Student: The target is a bacterial sulfurtransferase of the TusA family.

Target sequence: MNPEREITATKNLRGVNCPMNLVYTKVAMAALKPGEVLEIILDNGPPINNVPGSVKKEGHEVLSQTQLTDGAWSVLVRKSPQTPKSP

Starting nanobody, numbered sequentially along its chain: QVQLVESGGGSVQAGGSLRLSCAASGQTSSLYYMGWFRQAPGKEREGVAALTIELGLRYYADSVKGRFTVSLDNAKNTVYLQMNSLKPEDTALYYCAAAKKGWIFGGPGRDPDYWGQGTQVTVSA

Folding the sequences together gives this model.
Amino acid sequence: MNPEREITATKNLRGVNCPMNLVYTKVAMAALKPGEVLEIILDNGPPINNVPGSVKKEGHEVLSQTQLTDGAWSVLVRKSPQTPKSP
Amino acid sequence: QVQLVESGGGSVQAGGSLRLSCAASGQTSSLYYMGWFRQAPGKEREGVAALTIELGLRYYADSVKGRFTVSLDNAKNTVYLQMNSLKPEDTALYYCAAAKKGWIFGGPGRDPDYWGQGTQVTVSA
Repeated sequence: MNPEREITATKNLRGVNCPMNLVYTKVAMAALKPGEVLEIILDNGPPINNVPGSVKKEGHEVLSQTQLTDGAWSVLVRKSPQTPKSP
Repeated sequence: QVQLVESGGGSVQAGGSLRLSCAASGQTSSLYYMGWFRQAPGKEREGVAALTIELGLRYYADSVKGRFTVSLDNAKNTVYLQMNSLKPEDTALYYCAAAKKGWIFGGPGRDPDYWGQGTQVTVSA
């Protein structure tokens, strides 16, 4: 059973290369409350290889990475229970 | 290129149930998600519930969690909204919506590509 079937938002980043895909991901994550789930859609190759790692470094949890029929990836990310705070 | 036709709206007393349907036709293979928005008089349109077509990921607004269920019948290209335990605050014009790209079910600013005509739901106290 996958309790992460509910999402708060989805962000389609097909065609978006690093570093802008990371920027867009961070903006989307900032709009979420702790515990909420974002779907990020990433191209195969550098995006799927790099973005999940960056999300983990920010303290968020990557729940799944699922390849879609067109070859892109659906990545589910849960916002950290302890939201990073700006000074 | 995509037409959305809603049905199932009506009037009920608080605590009642309604089931909305939205049939999609046209170039539906390009759609990424389908869902429901609503707009009450004097308020901004808000997302209610949606699902992504390929993976079945679901979104619900906080105000409807536990009471509304979104589902999809792929064979009929039809999305449903089962609305239970209805409250007067649920009174609104309900729109079916679909998009080829998705940013936001509950967030600011990004609109679906396709909209239905709307179906009225009225919940009396």

All structures and binding effects here are computed, not measured.

What do L55F, L57Y and G102D do in the first round?

Tutor: The binder's L55 rests on target T66 and L68, and L57 on target R5, I7, E39 and L76, while G102 grazes target T10 and N12. The modelled interaction gets weaker. No reliable pose emerges, so crowding by the larger side chains is only a guess. The starting design stays as the template, the best design so far, on which each round builds.

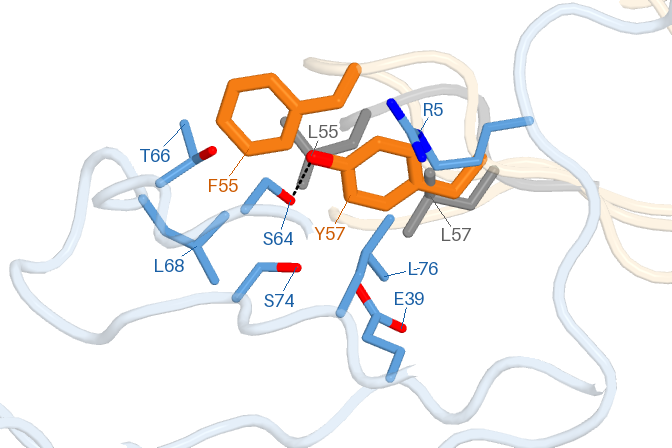
L57Y and L55F near target R5, E39, T66 and L68, with old side chains gray, new ones orange and target residues blue. In every panel, a dashed line is a polar contact in that particular model; the text counts only contacts that most of the models share.

Student: What about L55Y, L57I and G102Y?

Tutor: These replace the same two CDR2 leucines and CDR3 glycine. The variant is expected to be a much weaker binder. Its placement is uncertain, and no single edit can be blamed.

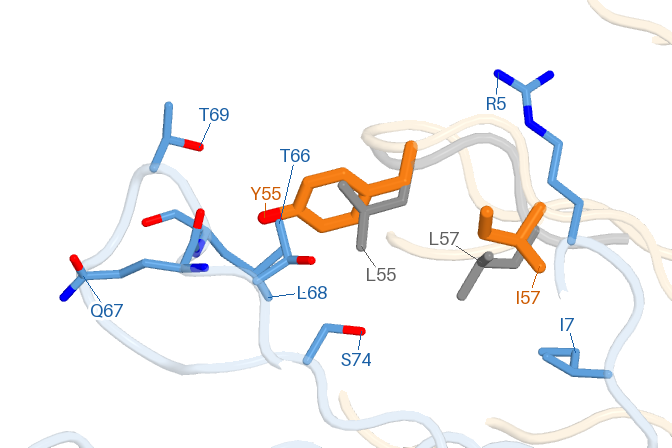
L57I and L55Y laid onto the template's pose, near target R5, I7, T66 and L68.

Student: And L55F, L57I and G102A?

Tutor: With the same contacts at stake, the modelled interaction gets much weaker, again without a dependable pose. Even modest changes in shape may fit poorly at one or more of these sites.

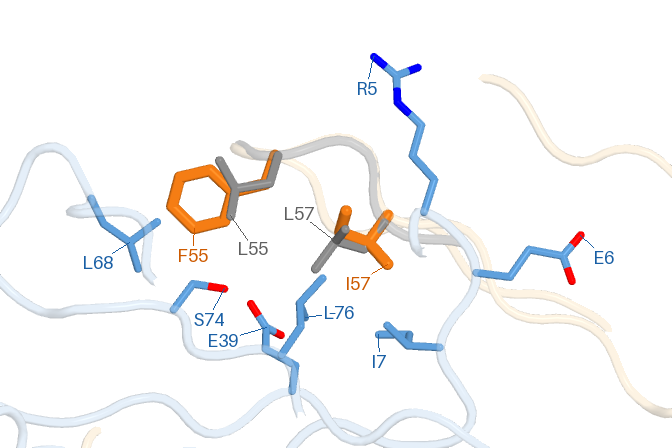
L57I and L55F overlaid on the template's pose, beside target I7, E39, L68 and L76.

Student: What does W103K do?

Tutor: W103, in CDR3, makes a backbone hydrogen bond with target T10. The edit gives what is expected to be a much weaker binder, with no clear placement. Lysine could make the same backbone bond, so lost aromatic bulk or a positive charge near target K11 may be responsible.

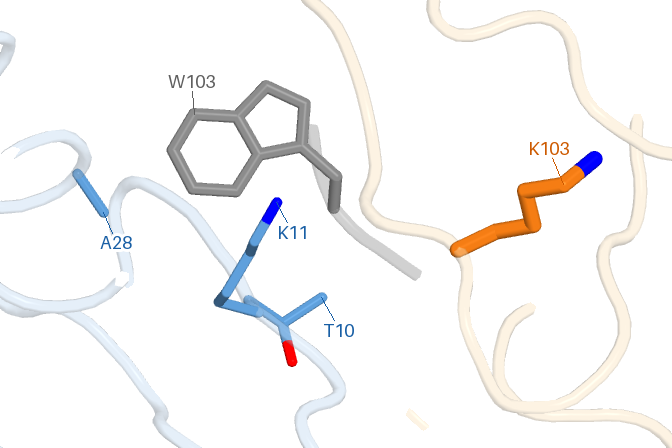
W103K laid onto the template's pose, near target T10, K11 and A28.

Student: How does Y32R fare?

Tutor: Y32, in CDR1, hydrogen-bonds to target E39 and lies against E39 and I41. The modelled interaction is about unchanged, so the template stays. Arginine sits near the target's similarly charged R14, and binder Y59 and Y60 lose their packing on target T8 and E6. The contacts don't explain why this is tolerated.

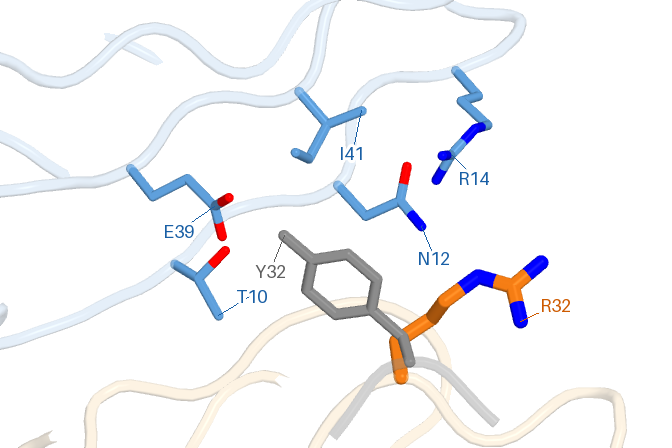
Y32R among target R14, E39 and I41.

Student: What about L57Y alone?

Tutor: L57 covers target R5, I7, E39 and L76. Predicted binding holds level, and the template keeps leucine. Tyrosine covers the same residues, and binder R58 is no longer close to the positive target R5. Since the ring appears to fit, the first round's loss probably involves the other edits or their combination.

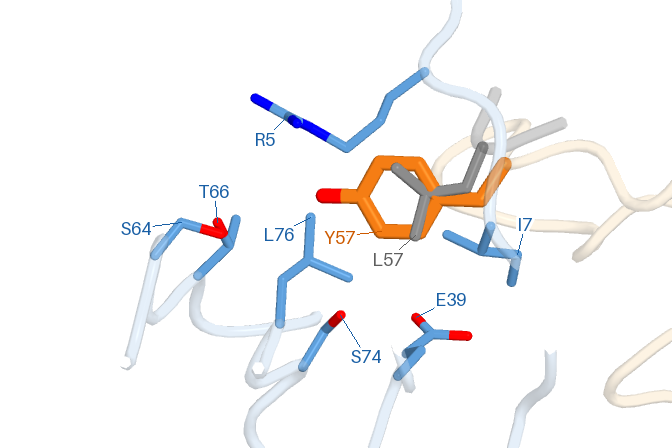
L57Y beside target R5, I7, E39 and L76.

Student: And Y33V?

Tutor: Y33, in CDR1, has no lasting contact with the target. The modelled interaction gets much stronger, and this becomes the template. Valine packs against target T10. Binder Y32 trades its hydrogen bond to E39 for bonds to target T10 and the N12 backbone, and also leans on T10, while binder Y59 and Y60 lose packing on T8 and E6. The compact side chain may let CDR1 settle against this strand.

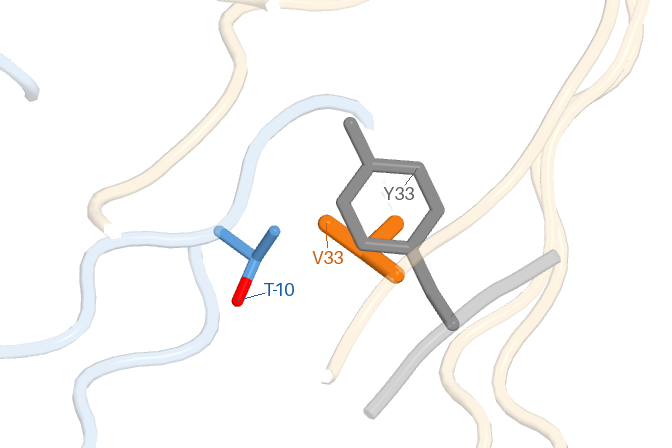
Y33V next to target T10.

Student: What happens with V33R, G56E and R58T?

Tutor: V33 touches target T10, and G56, in CDR2, brushes target R5. R58 pairs its backbone with target R5 and I7, despite sharing R5's charge. This variant is expected to be a much weaker binder. No trustworthy pose is available, though putting a long, charged residue in the valine's place is one plausible cause.

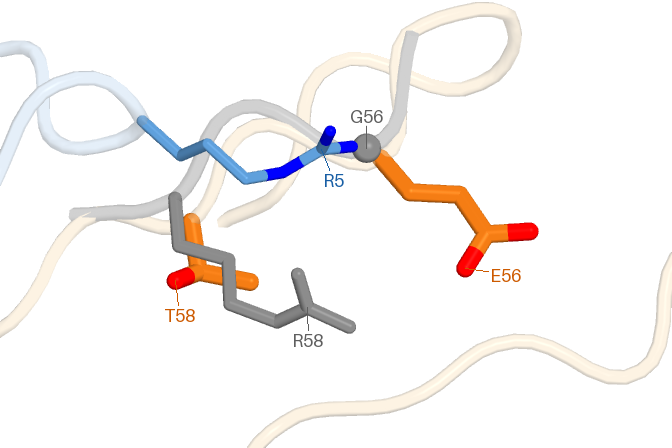
R58T and G56E placed on the template's pose, near target R5.

Student: And with R58N, Y59H and G102L?

Tutor: R58 makes that backbone pairing, Y59 lightly touches target I7 and T8, and G102 skims target T10, K11 and N12. The modelled interaction gets far weaker, and the pose is unresolved. Leucine may lack room at 102, but the CDR2 edits could matter as much.

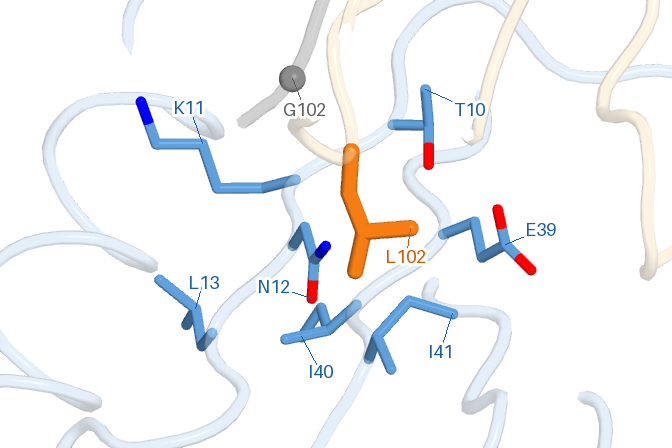
G102L laid onto the template's pose, near target T10, K11, N12 and I41.

Student: What does Y59M do by itself?

Tutor: Y59 has only that light contact with target I7 and T8. A much weaker binder is expected. Methionine packs against I7, but binder V33 loses target T10, and binder Y32 and K100 lose hydrogen bonds to target N12. The tyrosine may help position the other loops.

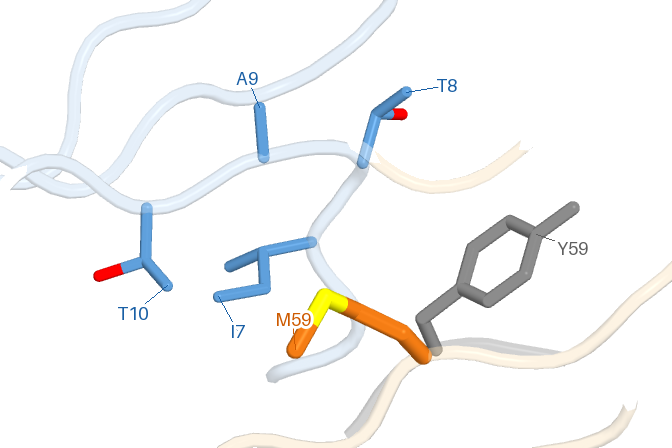
Y59M alongside target I7, T8, A9 and T10.

Student: How about K101P, G106L and P112I?

Tutor: All are in CDR3. K101 shares a backbone hydrogen bond with target N12, while G106 and P112 make no consistent contact. The modelled interaction gets stronger, and all three enter the template. P101 rests on N12, L106 packs against target I7 and T8 and pairs backbones with T8, and I112 stays out of contact. Binder Y32 returns from T10 and N12 to target E39 and I41. Added strand pairing and a stiffer loop at 101 could both help, though neither is isolated.

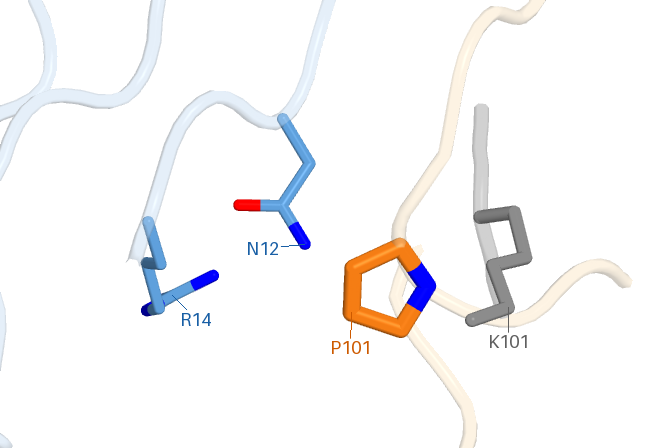
K101P near target N12 and R14, with the old binder laid onto the new pose.

Student: What does Y32I do on this template?

Tutor: Y32 again hydrogen-bonds to target E39 and lies on E39 and I41. The variant is expected to be a weaker binder. Isoleucine merely grazes target T10. Since arginine is tolerated on the starting template, the trouble may be isoleucine's short, branched, nonpolar shape rather than a strict need for tyrosine.

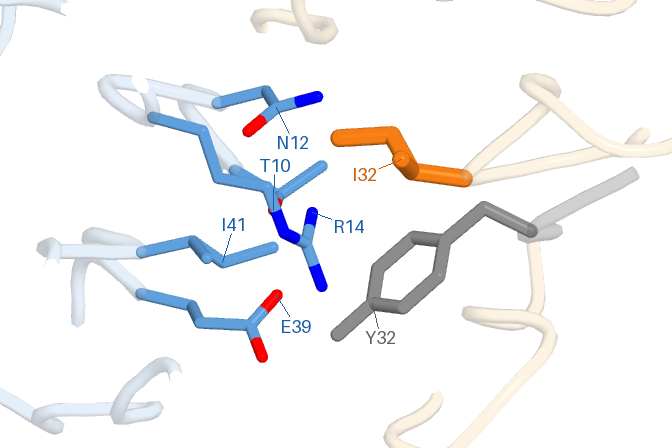
Y32I near target T10, E39 and I41.

Student: And L57Y, W103E and F105M?

Tutor: L57 occupies its usual patch. W103 now spreads over target A9, T10, K11, A28 and L38, and F105, also in CDR3, over target A9, A31 and L32. The modelled interaction hardly changes, and the template stands. Y57 keeps leucine's contacts, E103 forms a salt bridge with K11, and M105 retains A9 and L32. The charge pair may offset the lost aromatic packing.

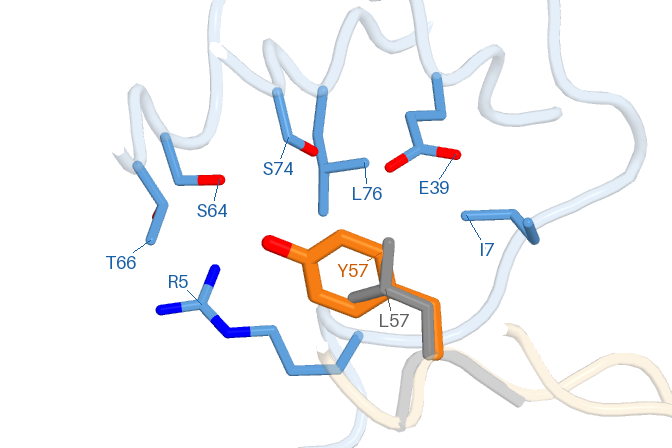
L57Y with target R5, I7, E39 and L76.

Student: What about R58P?

Tutor: R58 bonds through its backbone to target R5 and I7. Predicted binding is much the same, so arginine stays. Proline, lacking an amide hydrogen, loses the bond to R5, but keeps the one to I7 and adds packing on target E6, which may compensate.

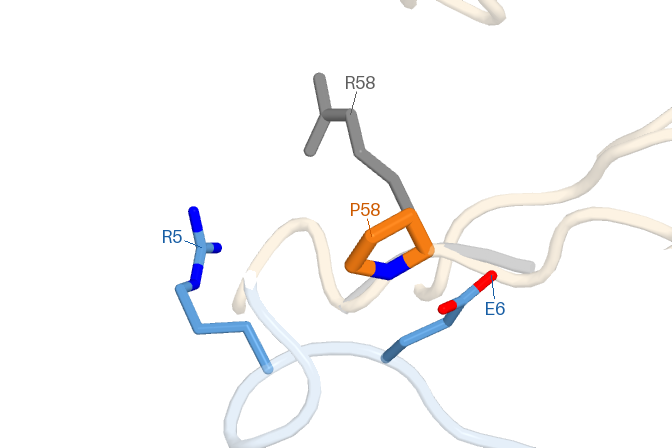
R58P beside target R5 and E6.

Student: How do L57F, Y59F and P101T fare?

Tutor: L57 sits on target R5, I7, E39 and L76, Y59 brushes I7 and T8, and P101 rests on N12. The modelled interaction gets much weaker. F57 keeps its patch and F59 packs along target I7 to T10, but T101 scarcely reaches N12. Binder L106 loses its I7 packing and T8 backbone bond, and Y32 its E39 packing. The new contacts at 59 may come at the cost of CDR3's alignment.

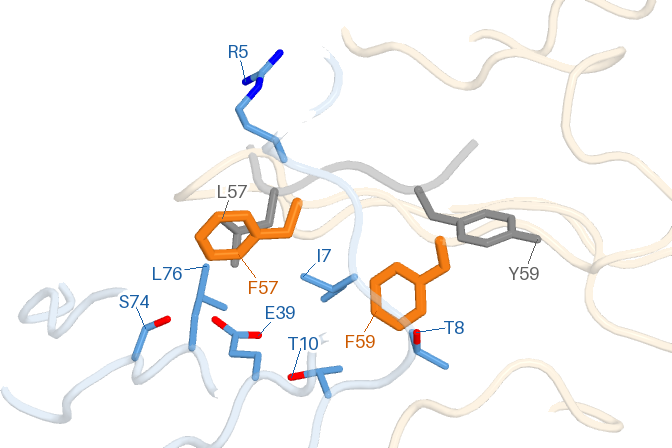
L57F and Y59F near target R5, I7, T8 and T10.

Student: What of K100P, F105R and P108D?

Tutor: Within CDR3, K100 and P108 have no persistent target contact, while F105 lies on target A9, A31 and L32. This is expected to be a stronger binder and becomes the template. P100 and D108 make no stable contact either, R105 just skims target T8 and A9, and binder W103 gains target A31. The contacts explain little, so a change in loop shape or stiffness may be involved.

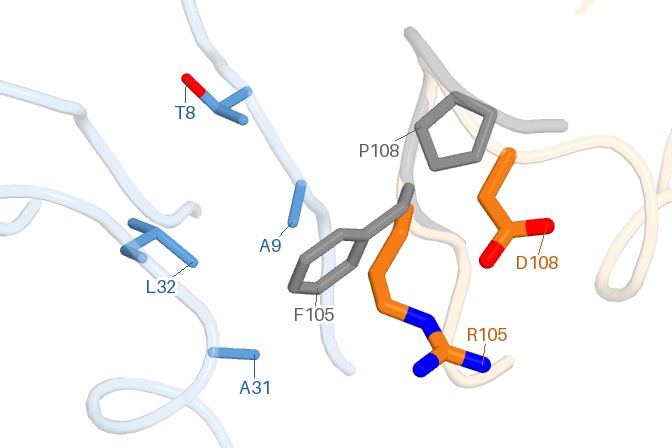
F105R and P108D with target T8, A9, A31 and L32.

Student: And R105K?

Tutor: R105 only skims target T8 and A9. The modelled interaction stays level, and the template keeps arginine. Lysine makes the same faint contacts, suggesting either long, positive side chain serves.

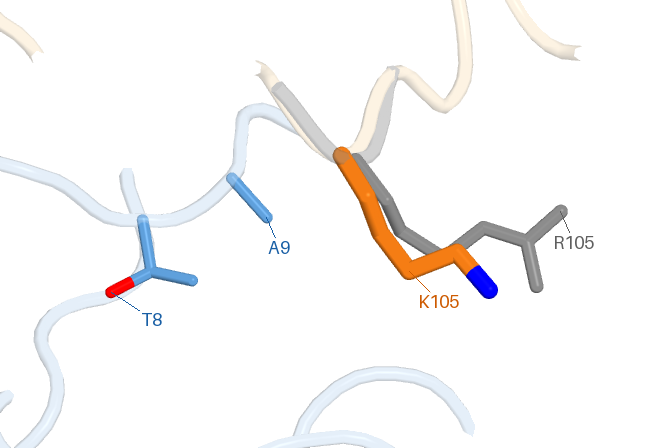
R105K near target T8 and A9.

Student: What follows from L57V, I104L and L106H?

Tutor: L57 fills the patch around target I7 and L76. In CDR3, I104 packs and pairs backbones with target T10, and L106 does so with T8 while also touching I7. A much weaker binder is expected, and no convincing pose forms. Shrinking, reshaping or adding polarity to these hydrophobic side chains may undo their packing, but the effects can't be separated.

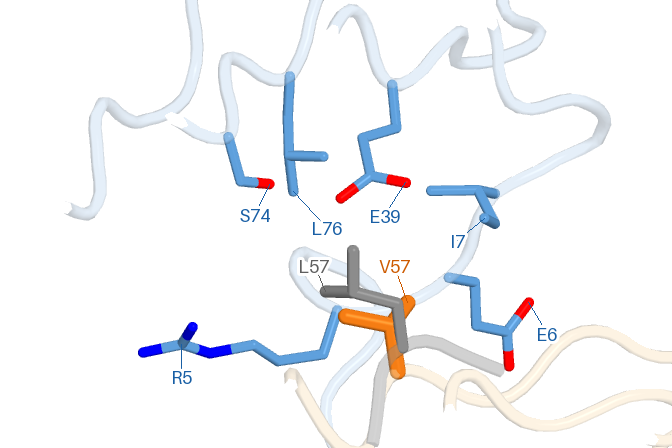
L57V laid onto the template's pose, among target R5, I7, E39 and L76.

Student: And from P100K, P101K and R105F?

Tutor: P100 has no regular contact, P101 rests on target N12, and R105 grazes target T8 and A9. With these starting residues restored, the modelled interaction gets much weaker. K100 remains out of contact, K101 still meets N12, F105 packs against T8 and A9, and binder Y32 gains target T10. The contacts don't account for the loss. The prolines may be holding CDR3 in shape.

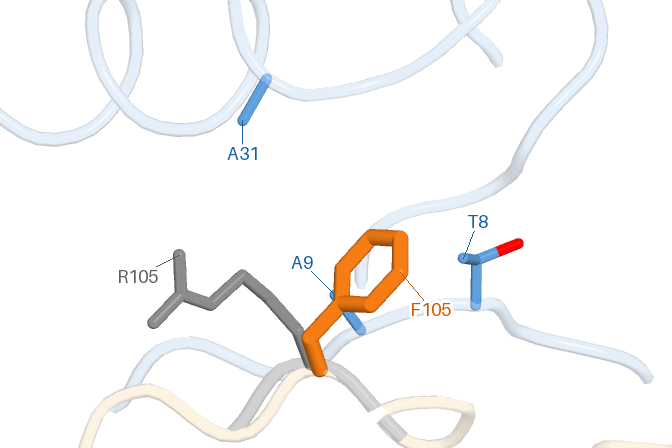
R105F beside target T8, A9 and A31.

Student: Which design is best overall?

Tutor: The current template, carrying Y33V, K100P, K101P, F105R, G106L, P108D and P112I. It is expected to be a much stronger binder than the start, and its interface is confidently predicted.

Final sequence: QVQLVESGGGSVQAGGSLRLSCAASGQTSSLYVMGWFRQAPGKEREGVAALTIELGLRYYADSVKGRFTVSLDNAKNTVYLQMNSLKPEDTALYYCAAAPPGWIRLGDGRDIDYWGQGTQVTVSA

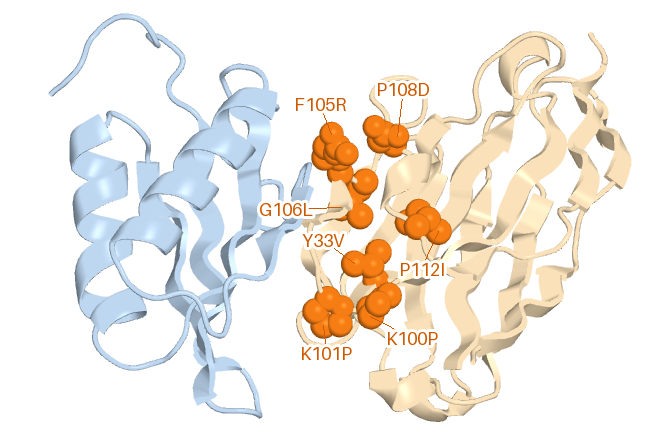
The whole final complex, with the target pale blue, the binder pale orange and side chains that differ from the start as orange spheres.

Student: So what does this target want from a binder?

Tutor: The predictions favor backbone pairing along the target's stretch from R5 to N12: binder R58 with R5 and I7, L106 with T8, I104 with T10, and G102 with N12. Hydrophobic side chains at 104 and 106 accompany that pairing, and W103 covers target A9 to K11 and the helix at A28 and A31. Prolines at 100 and 101 belong to favored combinations, and 105 accepts arginine or lysine.

Elsewhere in the binder, a compact valine at 33 gives the clearest single predicted gain. The favored design keeps tyrosine at 32 against target E39 and I41, E54 hydrogen-bonded to target T69, L55 on target T66 and L68, and framework K65 in a salt bridge with target E6. Position 57 takes leucine or tyrosine.

The predictions argue against isoleucine at 32, methionine at 59 and lysine at 103, although glutamate at 103 is tolerated in one combination. Replacing L55, G102 or P101 also looks risky, but that evidence comes only from grouped edits.